# Tuning a minibinder against chorismate lyase

The target was chorismate lyase from an uncultured bacterium, possibly just one domain of it: MQYTIWQKYRESLNVPAYLHPWILHEGSFMKHLKQKGILDARVQLLNQSWQFPLTDEKQYTGIPNRTYALVREVLILSEDQKWMVARTIVPRQTLTGKQRQLAGLKNRALGSVLFKEPAISRSEFEMTYLPIKNSYHALLKAAGFQDHRLWARRSLFYWQNKPLLLIEIFLPDMKLL

The starting design was a 63-residue minibinder: DENLATVKSLFEELGQPFTKEDEEFFKDLFREMDEDNEEFEDGFFEFTEENLLSMVEVYLEDQ

This is the structural model for those sequences.
């Protein structure tokens, strides 16, 4: 089993220049696409289900072994381009109060909820350059990119001190931006 | 039920003993998942063999 190794940003990581505007951007990915002139971007839900998180996801979120969480996977795309796949891990303890709306997003962007809440904070980003065979193979296969090496980042959001994990995998069409 | 029988079969296929502790864990898990499926319409778990295999594999890896 391969274990995803996440690292904080360093210049020595050699992140390609086309990802520099994106890899450390703290704002909404959807709004950033709009700022770059992409007006037809939308979210397509690929999967939302109860799953045991991956080992590195448990370690990062603090979810105990043998404990399921809500896993949401989406593709962000335009008519002719696929931009990014996102995987969100929401601990069951986070799905209380206002945060319960996270389960009902469907095809709405996660940022449409998170950026409207004044009590949201976000961890520093960690990055990885995923090998072709990696822990997100099923997600990448659903998007059509199982045979690609791709850059990804992850971060924790804290909504009223309740965590959720966002993993973002940048797809090859990002080169067009 | 059928889901528990499937899990037991999957343990056998993986060469793993299916203990009473394992049985009680999955019984409680399925009960909890059924409750969450009712509460969170869009966050449900489908009890397919493929999904159950994935859960069993992680369960056995987690110690």
């Amino acid at each position: 089993m391969q274990y995803t190794i996440w690292q904080k940003y360093r210049e020595s990581l050699n992140v390609p220049a086309y990802l520099h505007p994106w890899i450390l951007h703290e704002g909404s990915f959807m709004k950033h696409l709009k700022q770059k002139g992409i007006l037809d971007a939308r979210v397509q839900l690929l999967n939302q289900s109860w799953q045991f998180p991956l080992t590195d996801e448990k370690q990062y979120t603090g979810i105990p072994n043998r404990t399921y969480a809500l896993v949401r996977e989406v593709l962000i795309l335009s008519e002719d381009q696929k931009w990014m796949v996102a995987r969100t891990i929401v601990p069951r303890q986070t799905l209380t109060g206002k945060q319960r709306q996270l389960a009902g997003l469907k095809n709405r962007a996660l940022g449409s909820v998170l950026f409207k809440e004044p009590a949201i904070s976000r961890s520093e980003f960690e990055m990885t350059y995923l090998p072709i065979k990696n822990s997100y193979h099923a997600l990448l296969k659903a998007a059509g990119f199982q045979d690609h090496r791709l850059w990804a980042r992850r971060s924790l959001f804290y909504w009223q001190n309740k965590p959720l994990l966002l993993i973002e995998i940048f797809l090859p069409d990002m080169k067009l931006l | 039920d059928e889901n528990l029988a499937t899990v037991k079969s999957l343990f056998e296929e993986l060469g793993q003993p299916f203990t009473k502790e394992d049985e009680e864990f999955f019984k409680d898990l399925f009960r909890e998942m059924d409750e969450d499926n009712e509460e969170f319409e869009d966050g449900f778990f489908e009890f397919t063999e493929e999904n159950l295999l994935s859960m069993v594999e992680v369960y056995l890896e987690d110690q």

The site centered on a target strand carrying Q48, S49 and W50, with F52 and Y68 in neighboring loops. Around these aromatic residues stood the positively charged K58, R66, R92, R100 and K106. The binder met this surface with its second helix, its third helix and the loop between them.

All structures and binding outcomes here were computed, and none was measured. Each variant was compared with the parent sequence, meaning the best design up to that point.

## The end of helix 3

The first substitution was D62→E. The binder's D62 formed a salt bridge with target K58, rested against N65 and hydrogen-bonded to R66. Predicted affinity stayed about the same, so the parent was kept. Glutamate preserved the salt bridge, the N65 contact and the bond to R66's backbone, suggesting that either acid could serve here.

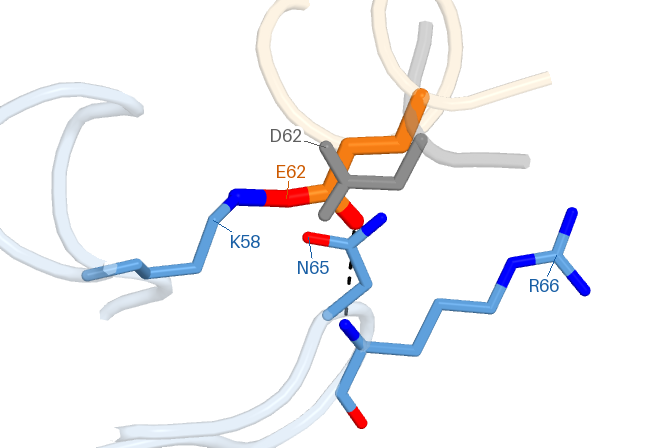
D62→E beside target K58, N65 and R66, with the old side chain in gray, the new one in orange and target residues in blue. Throughout, dashed lines are the polar contacts of just the one model drawn; the text follows the consensus of the predictions, so the two can differ.

## The connecting loop

F44→H changed a binder ring that only grazed target Q48, S49 and W50. By the model, the variant was about as likely to bind as its parent, and it was set aside. Histidine brushed Q48 alone, while binder F45 gained contact with target Q48 and L70. The phenylalanine had probably contributed little in this arrangement.

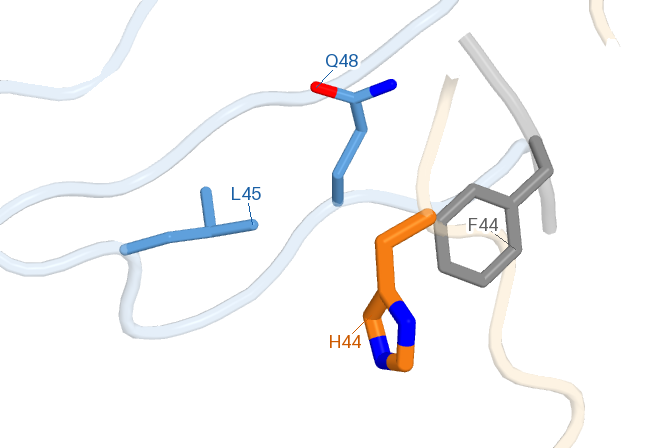
F44→H near target L45 and Q48, with the old binder superimposed on the new pose.

Next door, F45→W enlarged a side chain that lay against target W50. Predicted binding hardly moved, and the parent stayed. Tryptophan reached target S49, L70 and A103 as well, but other contacts slipped, including binder D36's packing against target Y68. The gains and losses may have cancelled.

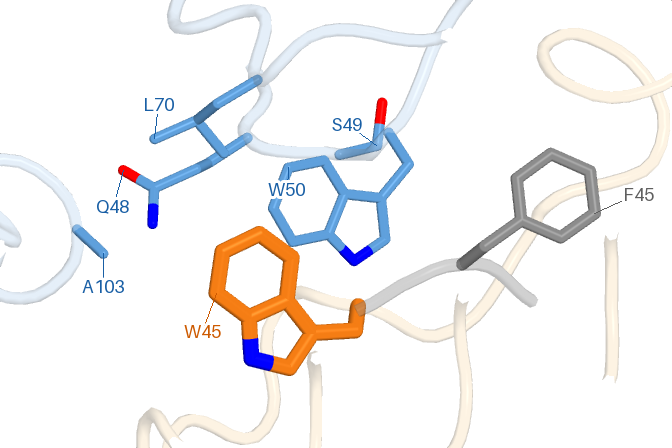
F45→W among target Q48, S49, W50, L70 and A103.

E41→G removed a binder side chain with no lasting target contact. It was predicted to strengthen binding, and the variant became the parent sequence. Glycine made no steady contact either, but binder F44 now settled against target Q48, S49 and W50, while binder D42 and G43 lost backbone hydrogen bonds to that strand. Glycine allows backbone angles that other residues resist, so it may have let the loop sit more comfortably.

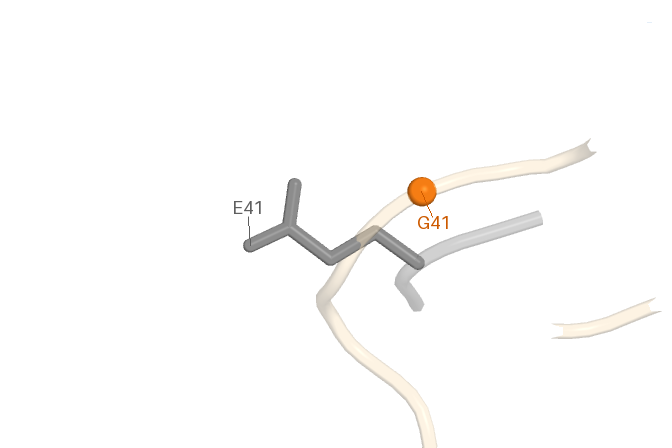
E41→G, with no target residue close enough to be shown.

## Along the target strand

In helix 3, S54→N replaced a serine that just brushed target L54. Predicted affinity decreased, and the substitution was dropped. Asparagine found no steady partner. Farther off, binder D42 lost its salt bridge to target K106, and binder F45 left target L45 and L46. Those losses might account for the decrease, though their link to position 54 was unclear.

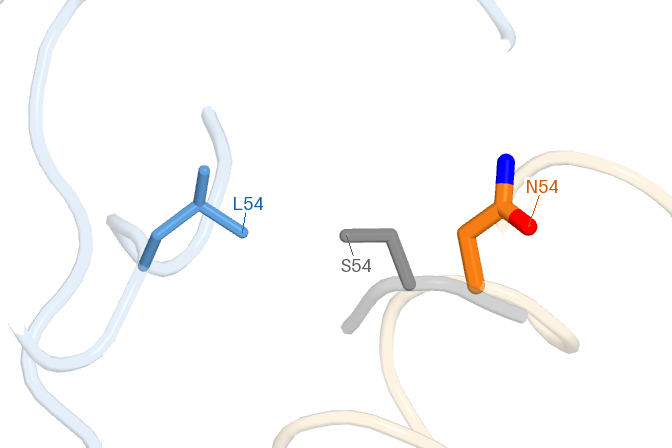
S54→N next to target L54.

M33→I and F44→V came together. Binder M33 lay against target W50 and Y68, with a backbone hydrogen bond to the latter, while F44 now covered target Q48, S49, W50 and L70. The pair was predicted to boost binding, and both were carried forward. Isoleucine kept both aromatic contacts without the hydrogen bond, valine touched only W50, and binder M55 gained target Q51. The less flexible isoleucine may have suited the rings, or valine may have eased crowding in the loop, but neither was tested alone.

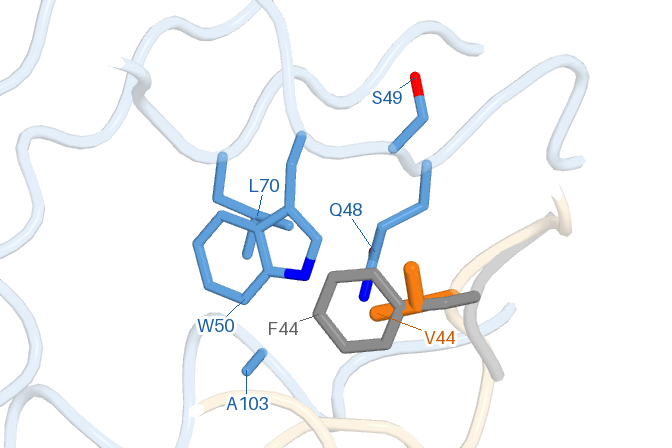
F44→V with target Q48, S49, W50, L70 and A103.

Another variant combined E39→D with N51→Q. Binder E39 leaned on target R100 and formed a salt bridge with it, whereas N51 skimmed target S49 and Q51. This variant was less likely to bind, by the model, and was discarded. The new glutamine hydrogen-bonded to target N47 and S49, but the shorter aspartate scarcely reached R100. Losing that salt bridge was a plausible cause, although the two effects could not be separated.

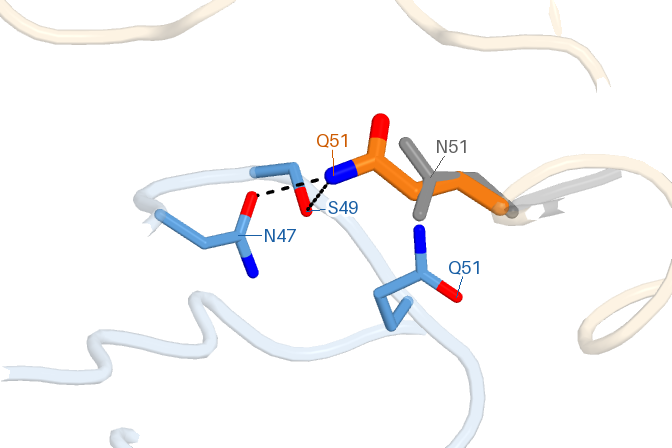
N51→Q facing target N47, S49 and Q51.

## The start of helix 3

E50→M altered a binder glutamate that had only a glancing contact with target A138. Predicted affinity was essentially unchanged, leaving the parent in place. Methionine made no steady contact, so its hydrophobic side chain apparently had nothing to bury itself against.

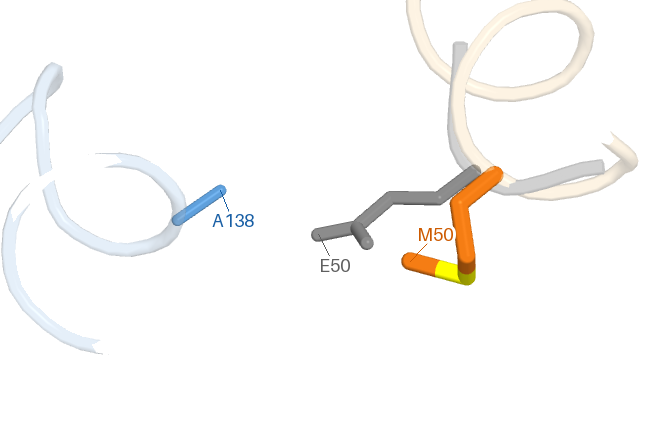
E50→M near target A138.

S54→L revisited the binder serine, which by now lay lightly against target Q51. The substitution was predicted neither to strengthen nor to weaken binding appreciably, and it was not kept. Leucine nestled against target M1 and Q51, while binder F45 lost contact with target Q48. There was evidently room for a larger residue, but no net reward for filling it.

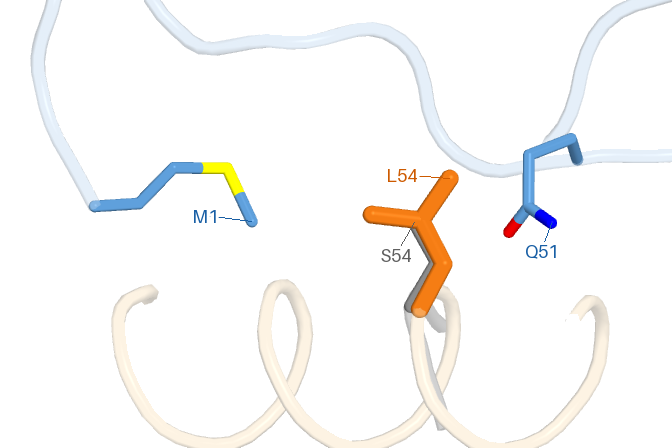
S54→L beside target M1 and Q51.

## Helix 2 and the rim

F40→A cut back a binder ring seated among target W50, L95, R100 and A103. Predicted affinity decreased sharply, and the parent was retained. The model could no longer place the binder with confidence, so no new contacts could be read. Alanine's methyl group presumably could not fill the space, which pointed to F40 as a hydrophobic anchor.

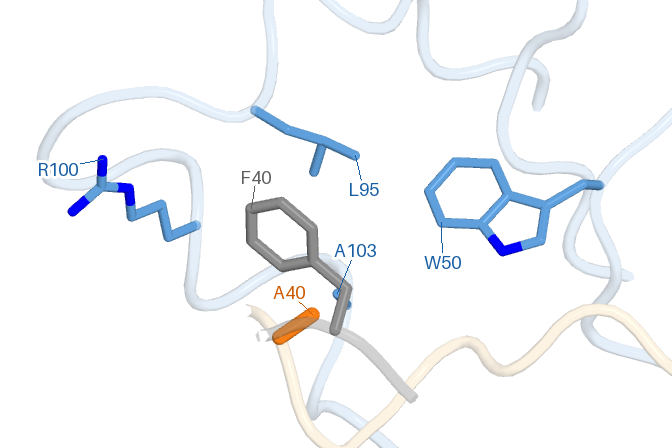
F40→A with target W50, L95, R100 and A103, the variant overlaid on the earlier design's pose.

E32→L swapped out a binder glutamate that rested on target Y68 and bonded to it through the backbone. This was predicted to diminish binding and was not adopted. Leucine kept both interactions, so the contacts did not explain the result. Charge may have mattered, since target R92 was nearby and had paired with E32 in the starting design.

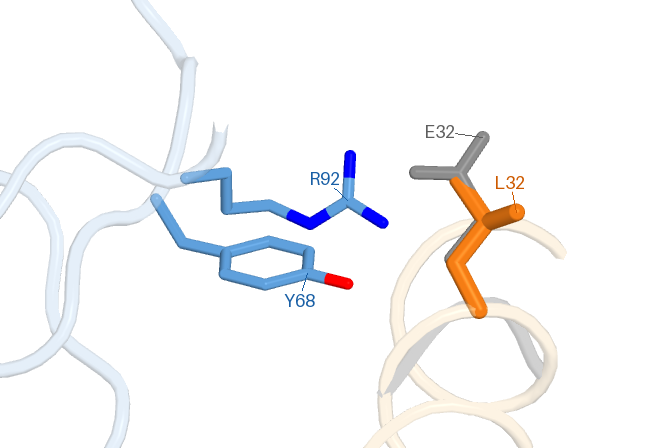
E32→L near target Y68 and R92.

Back on helix 3, E50→A shortened the glutamate at the fringe of target A138. The model found the variant about equally likely to bind, and the parent stood. Like methionine, alanine had no steady partner, suggesting that this position mattered little to the interface.

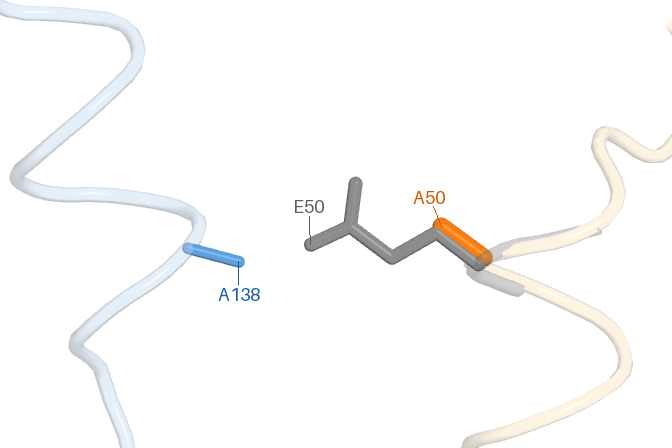
E50→A near target A138.

N37→S shrank a binder residue that hydrogen-bonded to target W50. Binding was predicted to weaken, so asparagine stayed. Serine still made the bond, while binder D36 gained packing against target Y68 and binder F45 lost target L46. These small shifts offered no clear explanation, though asparagine's longer reach may have given better geometry.

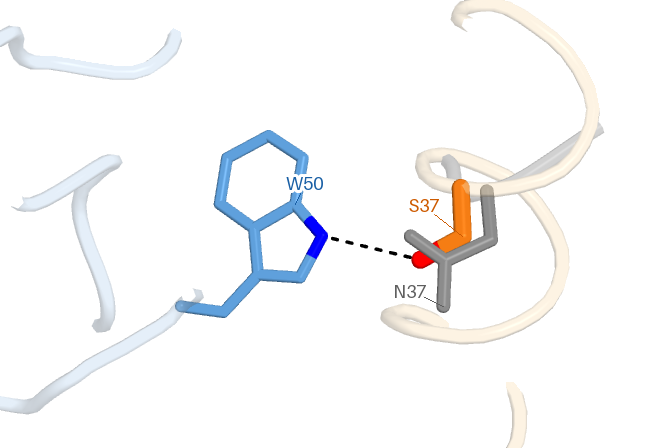
N37→S beside target W50.

## Around target F52 and Y68

F25→V replaced a binder ring that lay against target F52 and R66. By the model, the variant was far less likely to bind, and it was rejected. Valine touched only F52, and the binder shifted. New contacts appeared, including a salt bridge from binder D22 to target R66, but binder E32, I33 and D36 all lost interactions with target Y68. A broad ring spanning F52 and R66 probably helped hold helix 2 in register.

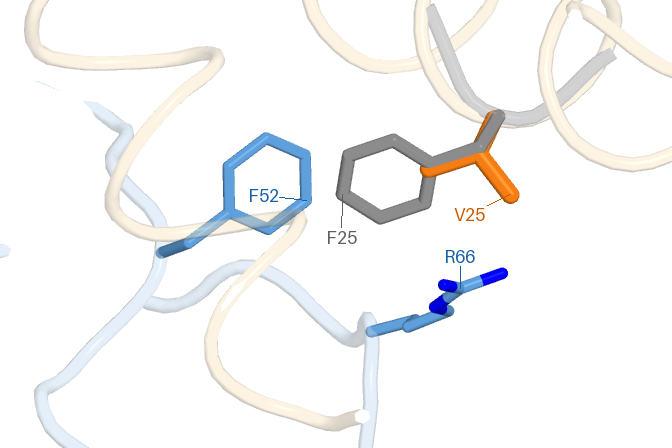
F25→V with target F52 and R66, the old binder superimposed on the new pose.

E32→H returned to the binder glutamate lying on target Y68. Predicted affinity decreased, and the parent was kept. Histidine preserved the packing and the backbone hydrogen bond, although binder F45 came away from target L46 and N47. Leucine and histidine both removed a negative charge, which supported the idea that an acid suited the neighborhood of target R92.

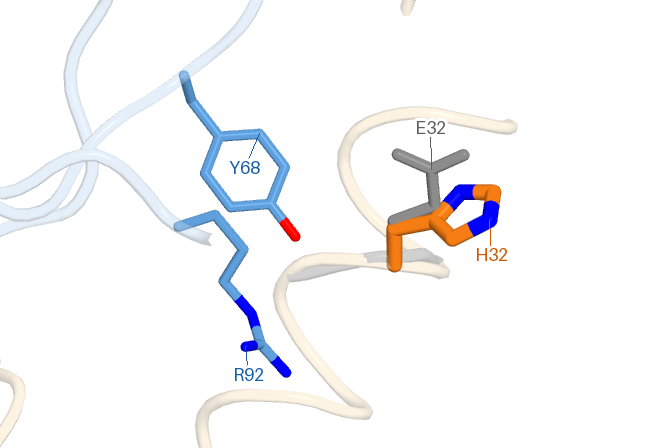
E32→H near target Y68 and R92.

V58→I added a carbon to a helix 3 residue that touched target F52. Predicted affinity increased, making this variant the parent sequence. Isoleucine held on to F52 and also reached target M1, and binder I33 gained a backbone hydrogen bond to target Y68. The extra carbon likely filled spare space while preserving valine's branched shape.

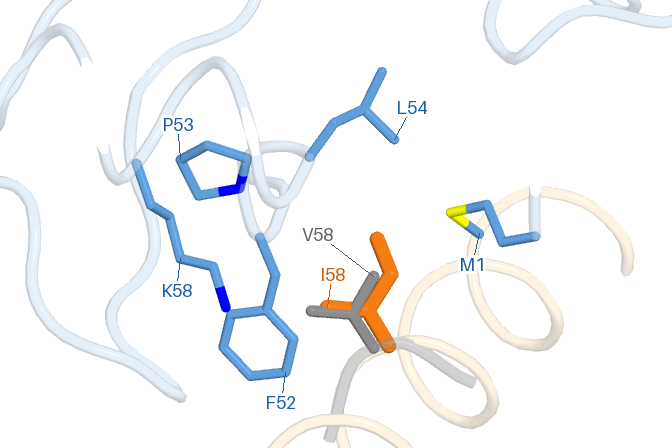
V58→I among target M1, F52, P53, L54 and K58.

D36→E lengthened a binder acid that rested on target W50, hydrogen-bonded to Y68 and formed a salt bridge with R92. It was predicted to weaken binding and was left out. Glutamate kept the salt bridge and lay against both rings, but its hydrogen bond to Y68 was missing, as were those from the binder backbone at E32 and I33. Aspartate seemed to be the length that satisfied Y68 and R92 together.

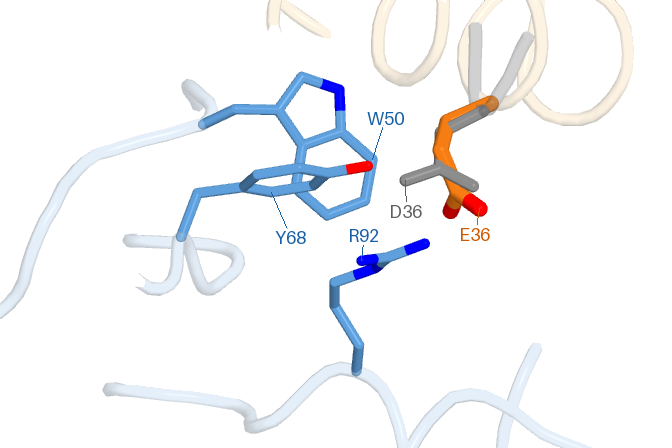
D36→E with target W50, Y68 and R92.

## What this target wants from a binder

The best design carried M33→I, E41→G, F44→V and V58→I. It had a confidently modelled interface and was predicted to bind far more strongly than the starting design.

Its sequence was: DENLATVKSLFEELGQPFTKEDEEFFKDLFREIDEDNEEFGDGVFEFTEENLLSMVEIYLEDQ

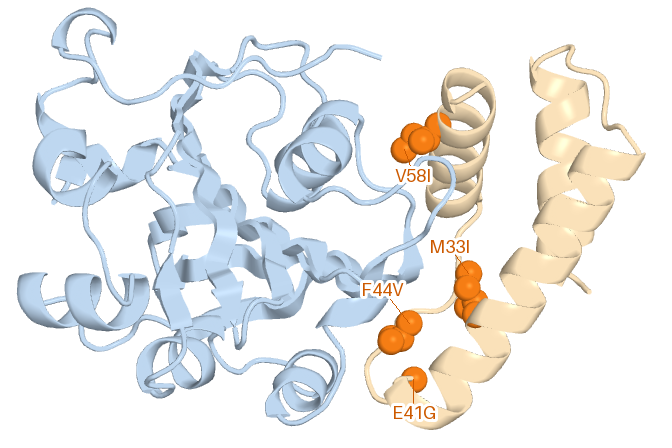
The final complex, with the target in pale blue, the binder in pale orange and side chains that differ from the start as orange spheres.

The predictions favored large aromatic anchors at binder positions 25 and 40, one against target F52 and R66, the other among target W50, L95, R100 and A103. Shrinking either brought the largest predicted losses. Binder L29, I33, F47, M55 and I58 completed the hydrophobic cover over the target's aromatic residues, with isoleucine preferred to valine at 58.

Among the binder's polar residues, the model favored glutamate at 32, the short aspartate at 36 and asparagine at 37. Glutamate at 39 also looked worth keeping for its reach to target R100, though it was changed only as part of a pair. Either acid served at 62.

In the loop, the predictions favored glycine at 41, and valine at 44 when accompanied by isoleucine at 33. They gave no reward for extra bulk at binder positions 45 or 54, or for a hydrophobic residue at 50. The changes they argued against were trimming the anchors, removing the charge at 32, lengthening the acid at 36, shortening the side chain at 37 and placing asparagine at 54.